Student: What surface does this 81-residue minibinder cover on its target, an FCP1 homology domain-containing protein from Candidatus Roizmanbacteria?

Target sequence: MSLKTKKRVNVNKILRVGFDLDGVLLYNPARIARPIIVFFKKKFLPKEEKKFHLPKNKLQKFIWWLLHKSSFKSAAGIQEIYRLVKENKIEAYIVSARYESLKKDFENWINKIEARKYFTGIYYNNNNEQPHLFKEQVIKKLNIDIFVEDNWDIVNHLSKNTKAKIYWIYNLLDRNIKFKNRFPNLVKAVKKLI

Starting binder: MTIDYRKATAEELFDYIVAYDQGKIEAEESQVVEAYGALLRFFKRDAEGEKMKAAVKEVYEDILASFDPEDRALVREIYNE

In silico complex, binder last:
Amino acid sequence: MSLKTKKRVNVNKILRVGFDLDGVLLYNPARIARPIIVFFKKKFLPKEEKKFHLPKNKLQKFIWWLLHKSSFKSAAGIQEIYRLVKENKIEAYIVSARYESLKKDFENWINKIEARKYFTGIYYNNNNEQPHLFKEQVIKKLNIDIFVEDNWDIVNHLSKNTKAKIYWIYNLLDRNIKFKNRFPNLVKAVKKLI
Amino acid sequence: MTIDYRKATAEELFDYIVAYDQGKIEAEESQVVEAYGALLRFFKRDAEGEKMKAAVKEVYEDILASFDPEDRALVREIYNE
């Protein structure tokens, strides 16, 4: 006899979900190879006059290939977010702490992914506030239920300082960090929302 | 989806890892870890000169520390094949 009715699902309450842009709605393959890229850039790229350097062995050819591979694109899973919004299962928000100098590129991406069509609100760090504090402020202001983030330091801060459930999109190279709501990619995180 | 990490090129290994990381394919995480180990082995096998060999080893040790203990054992085994 469970009086399990102490928590009634309010069928009119829509889950309010916030998403970071970079690393969450936008994917860059370089996130898998960042330690490799940073290390080899620091150690082996010329510091002098710009000269064309032809790669001469397989390792150099791979590094060259990898540098040209790096570009942002919309992440897999974004179409699932759109479907959930159209089905009135979630209200979706974008919360980007990008530096003010990158606002034009941010707006280009907002247009490219047609974000205004699906997201109830889009919030940008116009005053160059610290990213974790800006996101905390917006999460609290909007009463966000779930916030999806890829940066561990921000995840750690938000989970301690907000009432929102934080979904962490971890990197294969960050798996040693234990966190209850961690997911390997946006696709898996979005599936957990329902 | 699986990959034969002993036959795959470095580019194929990277593309496989990315496809999993993006959520475009389903794979066992152990298979993805194997692919990453093979990518690191490629760096080891193709490094020339003492400076490059030391650099590759430094990157390998840094990346190895980022894996769970079970994954470290698997990566280490493949790296040393």

Tutor: It covers a largely hydrophobic helical face, including the target's Ile32, Ile36, Phe39, Leu59, Phe62 and Trp65, plus loops bearing Tyr27, Leu173 and Arg175. All structures and outcomes here are model predictions, so experiments might show something different.

Student: A colleague thinks D21I+F43N binds more poorly than the starting design, our first incumbent. Is that true?

Tutor: Yes, predicted binding is far weaker. The binder's Asp21, in helix 1, hydrogen-bonds to target Tyr27 and forms a salt bridge with Arg31. Its Phe43, in helix 2, rests against target Ile36, Leu59 and Phe62. The variant has no reliable placement. Losing either the charge pair or the hydrophobic packing could be responsible.

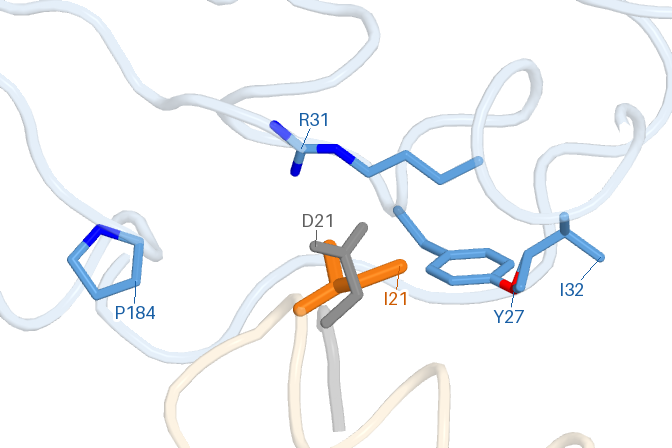
D21I is shown near target Tyr27, Arg31 and Ile32, with the old side chain gray, the new one orange and target residues blue. In every panel, a dashed line is a polar contact in that particular model; a bond that most other predictions lack is treated as absent in the text.

Student: Tell me whether F42Y+D46Y affects binding.

Tutor: It doesn't appear to in the predictions. In helix 2, binder Tyr42 gains a hydrogen bond to the backbone of target Lys58 but loses phenylalanine's contacts with Leu59 and Phe62. Binder Tyr46 touches only Lys58, giving up aspartate's hydrogen bonds to the target backbone. Gains and losses may cancel, and the incumbent stays.

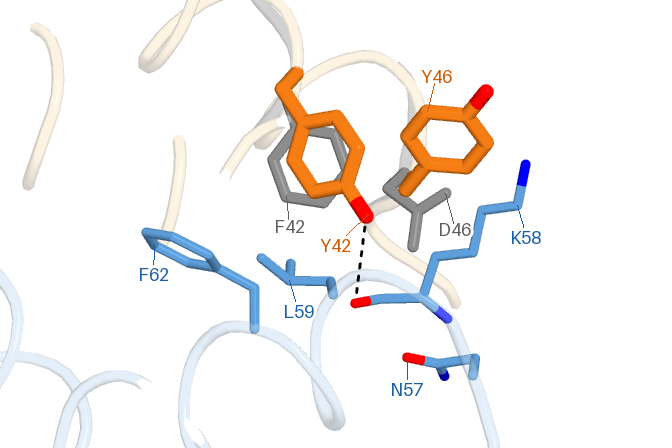
F42Y+D46Y is shown beside target Lys58, Leu59 and Phe62.

Student: Is Q22R+F67Y likely to make the binder stickier?

Tutor: No, it is predicted to be less sticky. Binder Gln22 lies against target Tyr27, and the binder's loop residue Phe67 against target Leu173. The variant's binding arrangement is too uncertain for contacts to explain the decline.

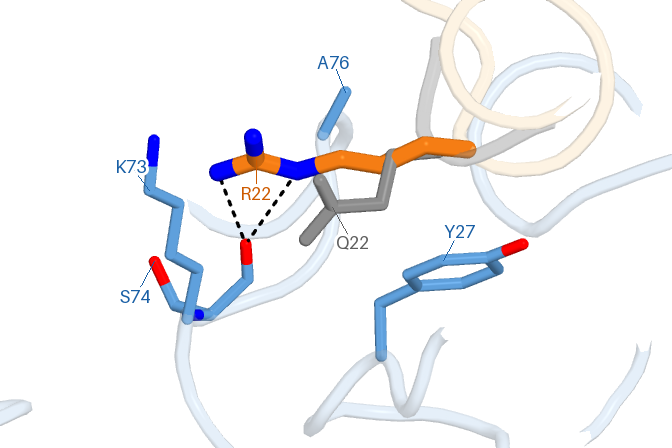
Q22R is shown near target Tyr27 and Ala76.

Student: Does F43L+D46S bind more poorly than the incumbent?

Tutor: No, it is predicted to bind more strongly, and it becomes the incumbent. Binder Leu43 keeps phenylalanine's hydrophobic partners, target Ile36, Leu59 and Phe62. Binder Ser46 still touches target Leu59 but lacks aspartate's bonds to the backbone. Smaller side chains may fit more comfortably here, though neither change can be credited alone.

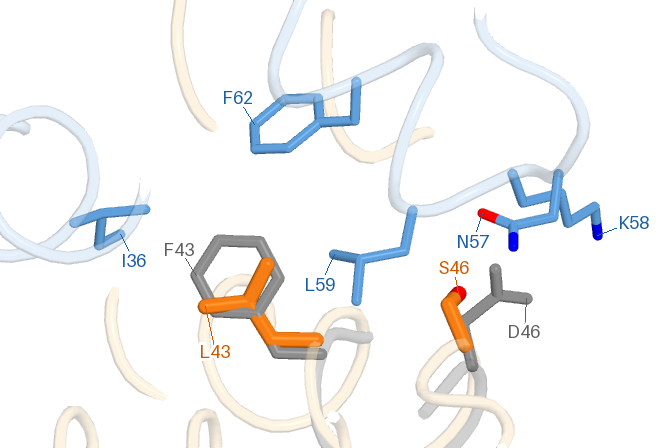
F43L+D46S is shown with target Ile36, Lys58, Leu59 and Phe62.

Student: Does E11F+E29K affect binding?

Tutor: Apparently not: computed binding is comparable, so the incumbent stays. Binder Phe11 meets target Phe62 and Trp65, as glutamate does. Binder Lys29 loses glutamate's hydrogen bond to target Tyr170 and salt bridge to Arg175. Either those links matter little, or the new ring among aromatic neighbors compensates.

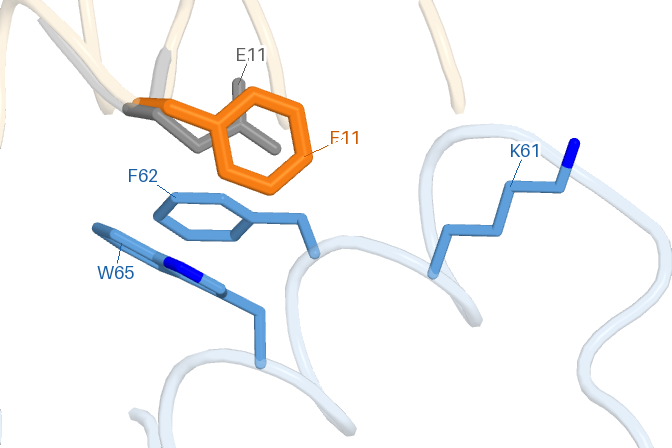
E11F is shown beside target Phe62 and Trp65.

Student: Would D15A+Y36R make the binder stickier?

Tutor: No, it is predicted to be far less sticky. Binder Asp15 pairs with target Lys69. Binder Tyr36, in helix 2, nestles among target Ile32, Leu172 and Leu173 and hydrogen-bonds to the Ile32 backbone. No dependable complex emerges for the variant. A charge in that greasy site is plausibly costly, but the missing salt bridge may contribute too.

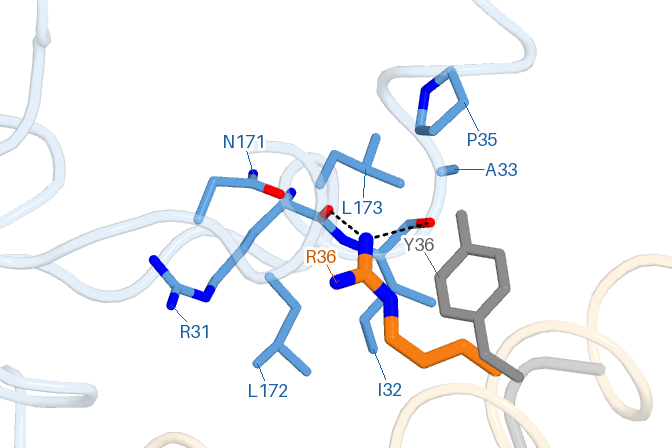
Y36R is shown among target Ile32, Leu172 and Leu173.

Student: My colleague expects F42L to bind more poorly than the incumbent. Do you agree?

Tutor: Yes, modelled binding is weaker. Binder Phe42 leans on target Lys58 and Phe62, whereas leucine makes no lasting contact. Since tyrosine is tolerated here in the earlier pair, the position probably needs the reach of an aromatic ring.

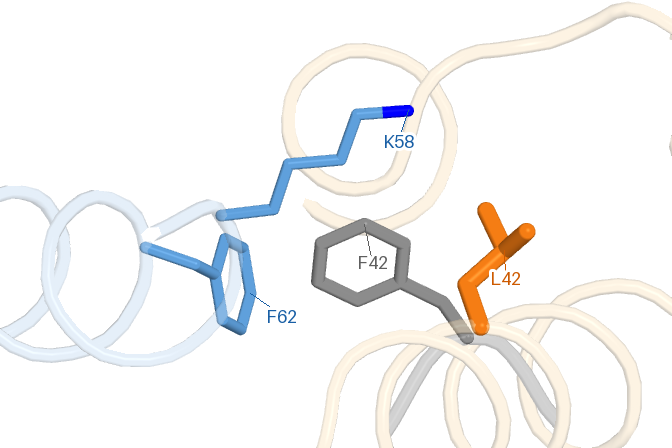
F42L is shown beside target Lys58 and Phe62.

Student: Tell me whether V32H makes a difference.

Tutor: It seems to: predicted binding weakens. Binder Val32, in helix 2, touches target Leu172, but histidine finds no stable partner. Nearby, binder Glu29 loses its hydrogen bond to target Tyr170. A larger, more polar ring may suit this hydrophobic spot poorly, despite new contacts elsewhere.

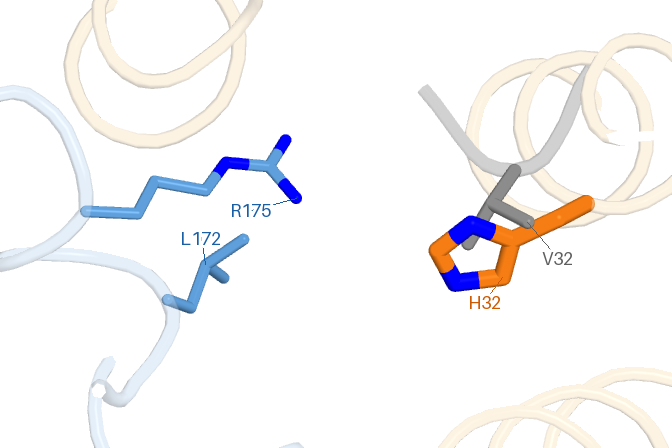
V32H is shown near target Leu172 and Arg175.

Student: Is Q22N likely to make the binder stickier?

Tutor: Yes, it is predicted to be stickier, and it becomes the incumbent. Binder Asn22, in helix 1, keeps the contact with target Tyr27 and adds a hydrogen bond to the backbone of target Ala76, which binder Lys24 now touches too. Being one carbon shorter apparently positions the amide better.

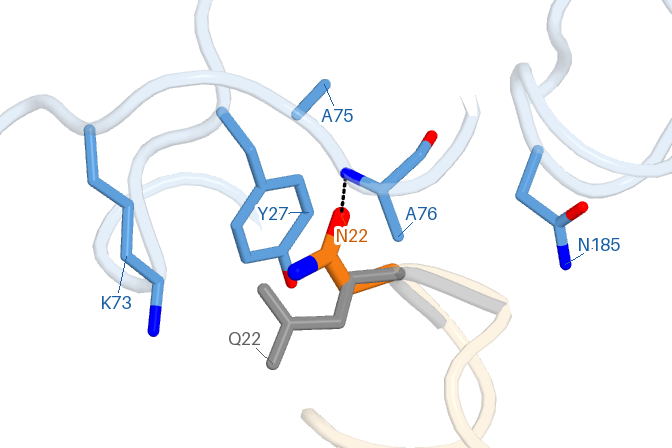
Q22N is shown with target Tyr27 and Ala76.

Student: Is V18A+D71G a poorer binder than that incumbent?

Tutor: No, computed binding is stronger, and both changes carry forward. Binder Ala18 only grazes valine's partners, target Tyr27, Pro29 and Ile32. Binder Gly71, in helix 4, gives up a salt bridge with target Arg175. Elsewhere, binder Val33 now reaches Arg175, and binder Ser66 forms a backbone-to-backbone hydrogen bond with target Asn176. Trimming may let the binder settle differently, though the two effects cannot be separated.

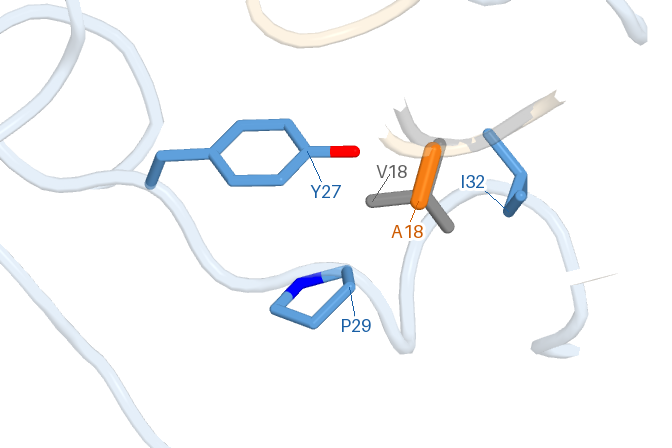
V18A is shown near target Tyr27, Pro29 and Ile32.

Student: Does N22Q+S66D alter binding?

Tutor: It seems to: modelled binding weakens. Restoring binder Gln22 removes the hydrogen bond to target Ala76. In helix 3, binder Asp66 still touches target Leu173 but loses the bonds Ser66 makes with the Leu173 and Asn176 backbones. Undoing Q22N could suffice, so aspartate's share is unclear.

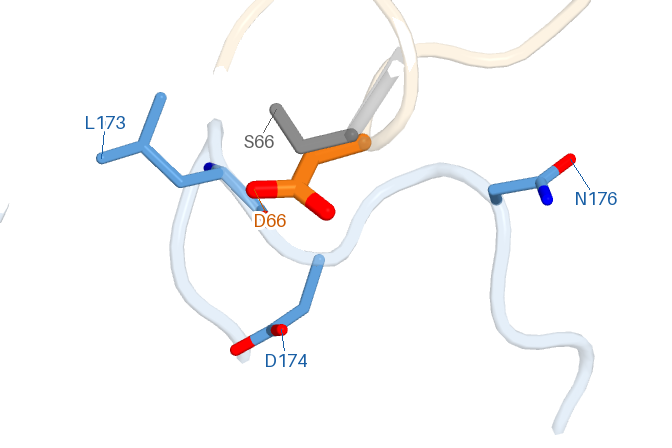
S66D is shown beside target Leu173, Asp174 and Asn176.

Student: Should I expect A10P to be stickier?

Tutor: No, predicted binding is about unchanged, and the incumbent stays. Proline at binder position 10 touches target Phe62 just as alanine does. Proline often disrupts helices, but it may be tolerated this early in helix 1.

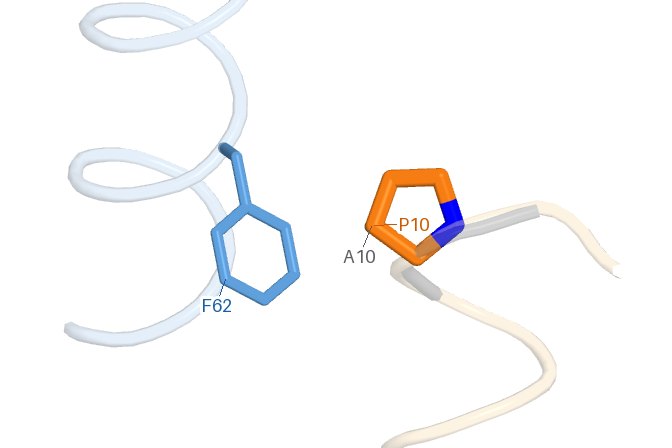
A10P is shown next to target Phe62.

Student: My colleague suspects Y20V+G23M binds more poorly than the incumbent. What is your opinion?

Tutor: The predictions agree, and the drop is large. Binder Tyr20 rests on target Pro184 and hydrogen-bonds through its backbone to Asn185, while valine holds neither. In the binder's loop, Met23 presses against target Asn185 and Val187, which glycine only skims, and the binder's links to target Ala76 and Lys188 vanish. The missing ring, a crowded loop or both may be responsible.

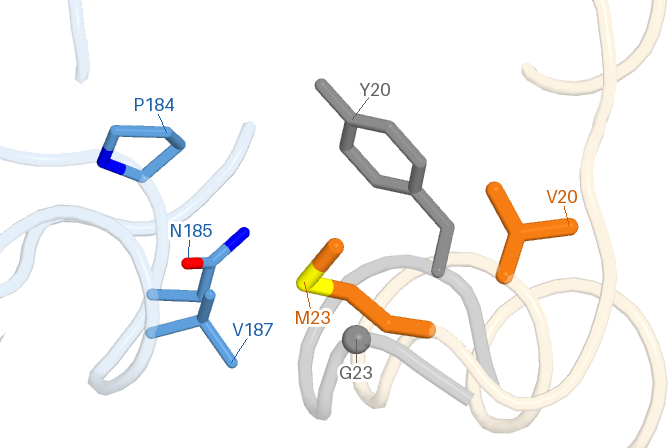
Y20V+G23M is shown with target Pro184, Asn185 and Val187.

Student: Tell me whether E26A affects binding.

Tutor: It doesn't appear to: predicted binding is similar, so the incumbent stays. Glu26, in a binder loop, forms a salt bridge with target Lys188, and alanine offers no replacement contact. Such pairs often add little when water competes for the charges, which may apply here.

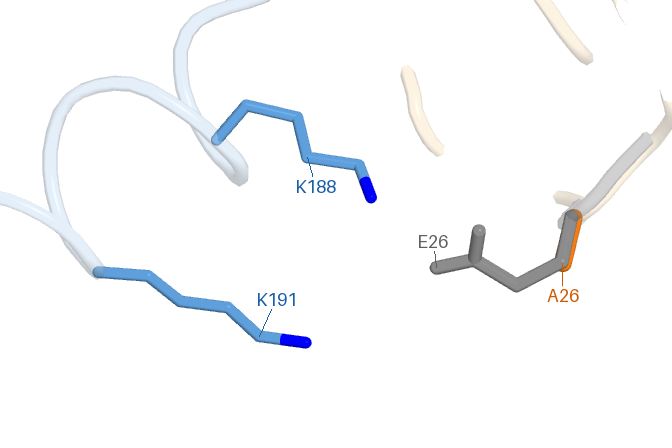
E26A is shown near target Lys188 and Lys191.

Student: Is S66I likely to be stickier?

Tutor: No, it is expected to be less sticky. Binder Ile66 contacts target Leu172 and Arg175, with a backbone hydrogen bond to the latter, but loses serine's bonds to Leu173 and Asn176. Together with the aspartate variant, this suggests that a small, neutral hydroxyl side chain suits this target loop.

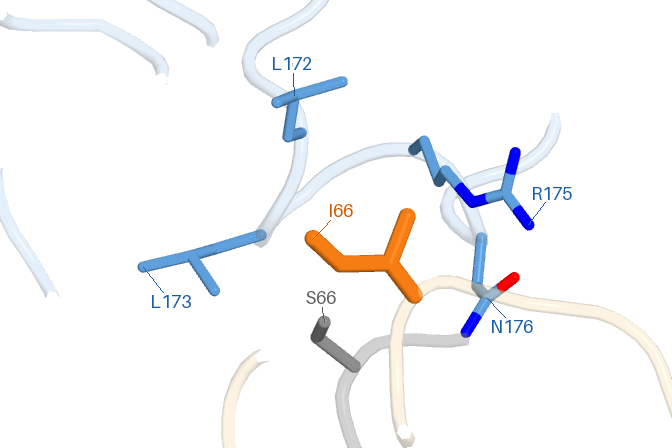
S66I is shown among target Leu172, Leu173, Arg175 and Asn176.

Student: Does K24I+E58D bind more poorly than the incumbent?

Tutor: No, computed binding is comparable, and neither change is kept. Binder Ile24 only brushes target Ala76, where lysine makes fuller contact. In helix 3, the binder's shorter Asp58 loses glutamate's contact with target Phe39. Both contacts seem peripheral.

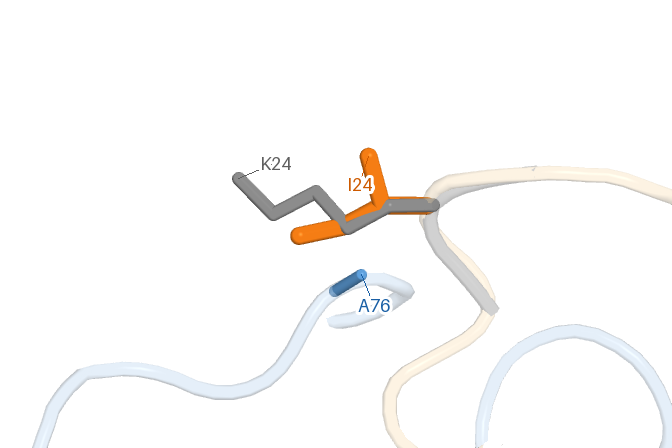
K24I is shown beside target Ala76.

Student: Does Y36L have any effect?

Tutor: It seems to: predicted binding weakens. Binder Leu36 scarcely reaches target Leu172 and Leu173, and loses tyrosine's packing and hydrogen bond with Ile32. Hydrophobicity alone apparently cannot replace a long ring tipped with a hydroxyl.

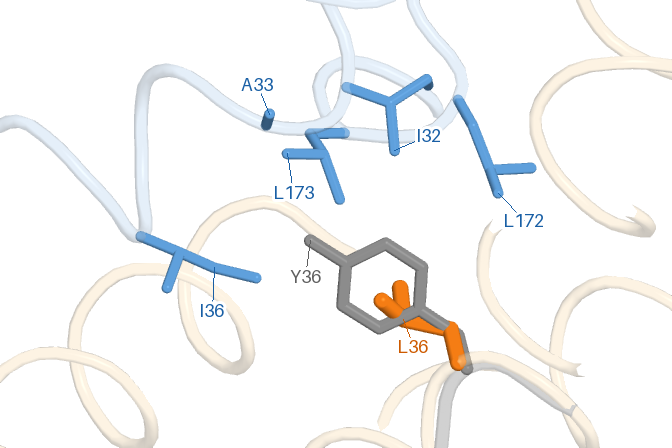
Y36L is shown with target Ile32, Leu172 and Leu173.

Student: Would E11Y+Y36I make the binder stickier?

Tutor: No, it is modelled as less sticky. Binder Tyr11 keeps the contacts with target Phe62 and Trp65, but isoleucine at binder position 36 holds none of tyrosine's partners. Given Y36L, that loss is the likelier cause, although this pair does not isolate it.

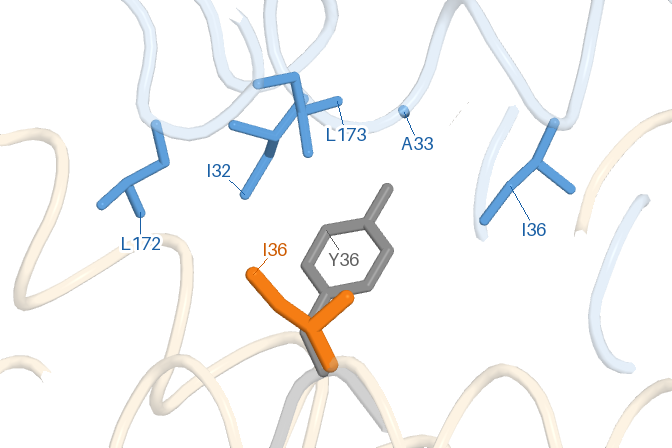
Y36I is shown with target Ile32, Leu172 and Leu173.

Student: Which design comes out best overall?

Tutor: The incumbent carrying V18A+Q22N+F43L+D46S+D71G. It is predicted to bind far better than the starting design, with a confidently modelled interface.

Final binder: MTIDYRKATAEELFDYIAAYDNGKIEAEESQVVEAYGALLRFLKRSAEGEKMKAAVKEVYEDILASFDPEGRALVREIYNE

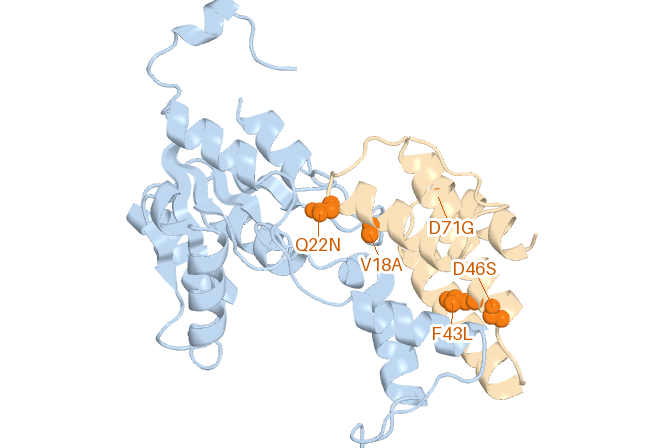
The whole final complex is shown with the target pale blue, the binder pale orange and side chains that differ from the start as orange spheres.

Student: So what does this target want from a binder?

Tutor: The predictions favor hydrophobic coverage combined with well-placed hydrogen bonds to the target's backbone. Single changes give the clearest evidence. On the binder, they support tyrosine at 36 for target Ile32, Leu172 and Leu173, an aromatic ring at 42 beside target Lys58, and compact valine at 32. They also support short polar side chains facing the target's loops: binder Asn22 for target Ala76, and binder Ser66 for target Leu173 and Asn176.

Paired changes point, less decisively, to keeping the binder's Tyr20, Asp21 and Gly23, and to the smaller residues Leu43 with Ser46 and Ala18 with Gly71. Binder Phe14, Met52, Val59 and Ile63 also cover the hydrophobic face, though no variant tests them. Positions 10, 11, 24, 26 and 58 look more tolerant.

The predictions argue against replacing the binder's rings at 36 and 42 with aliphatic side chains, or adding bulk at 32 and 66. They also give no reason to preserve every salt bridge, since the one from binder Glu26 can go with little computed effect.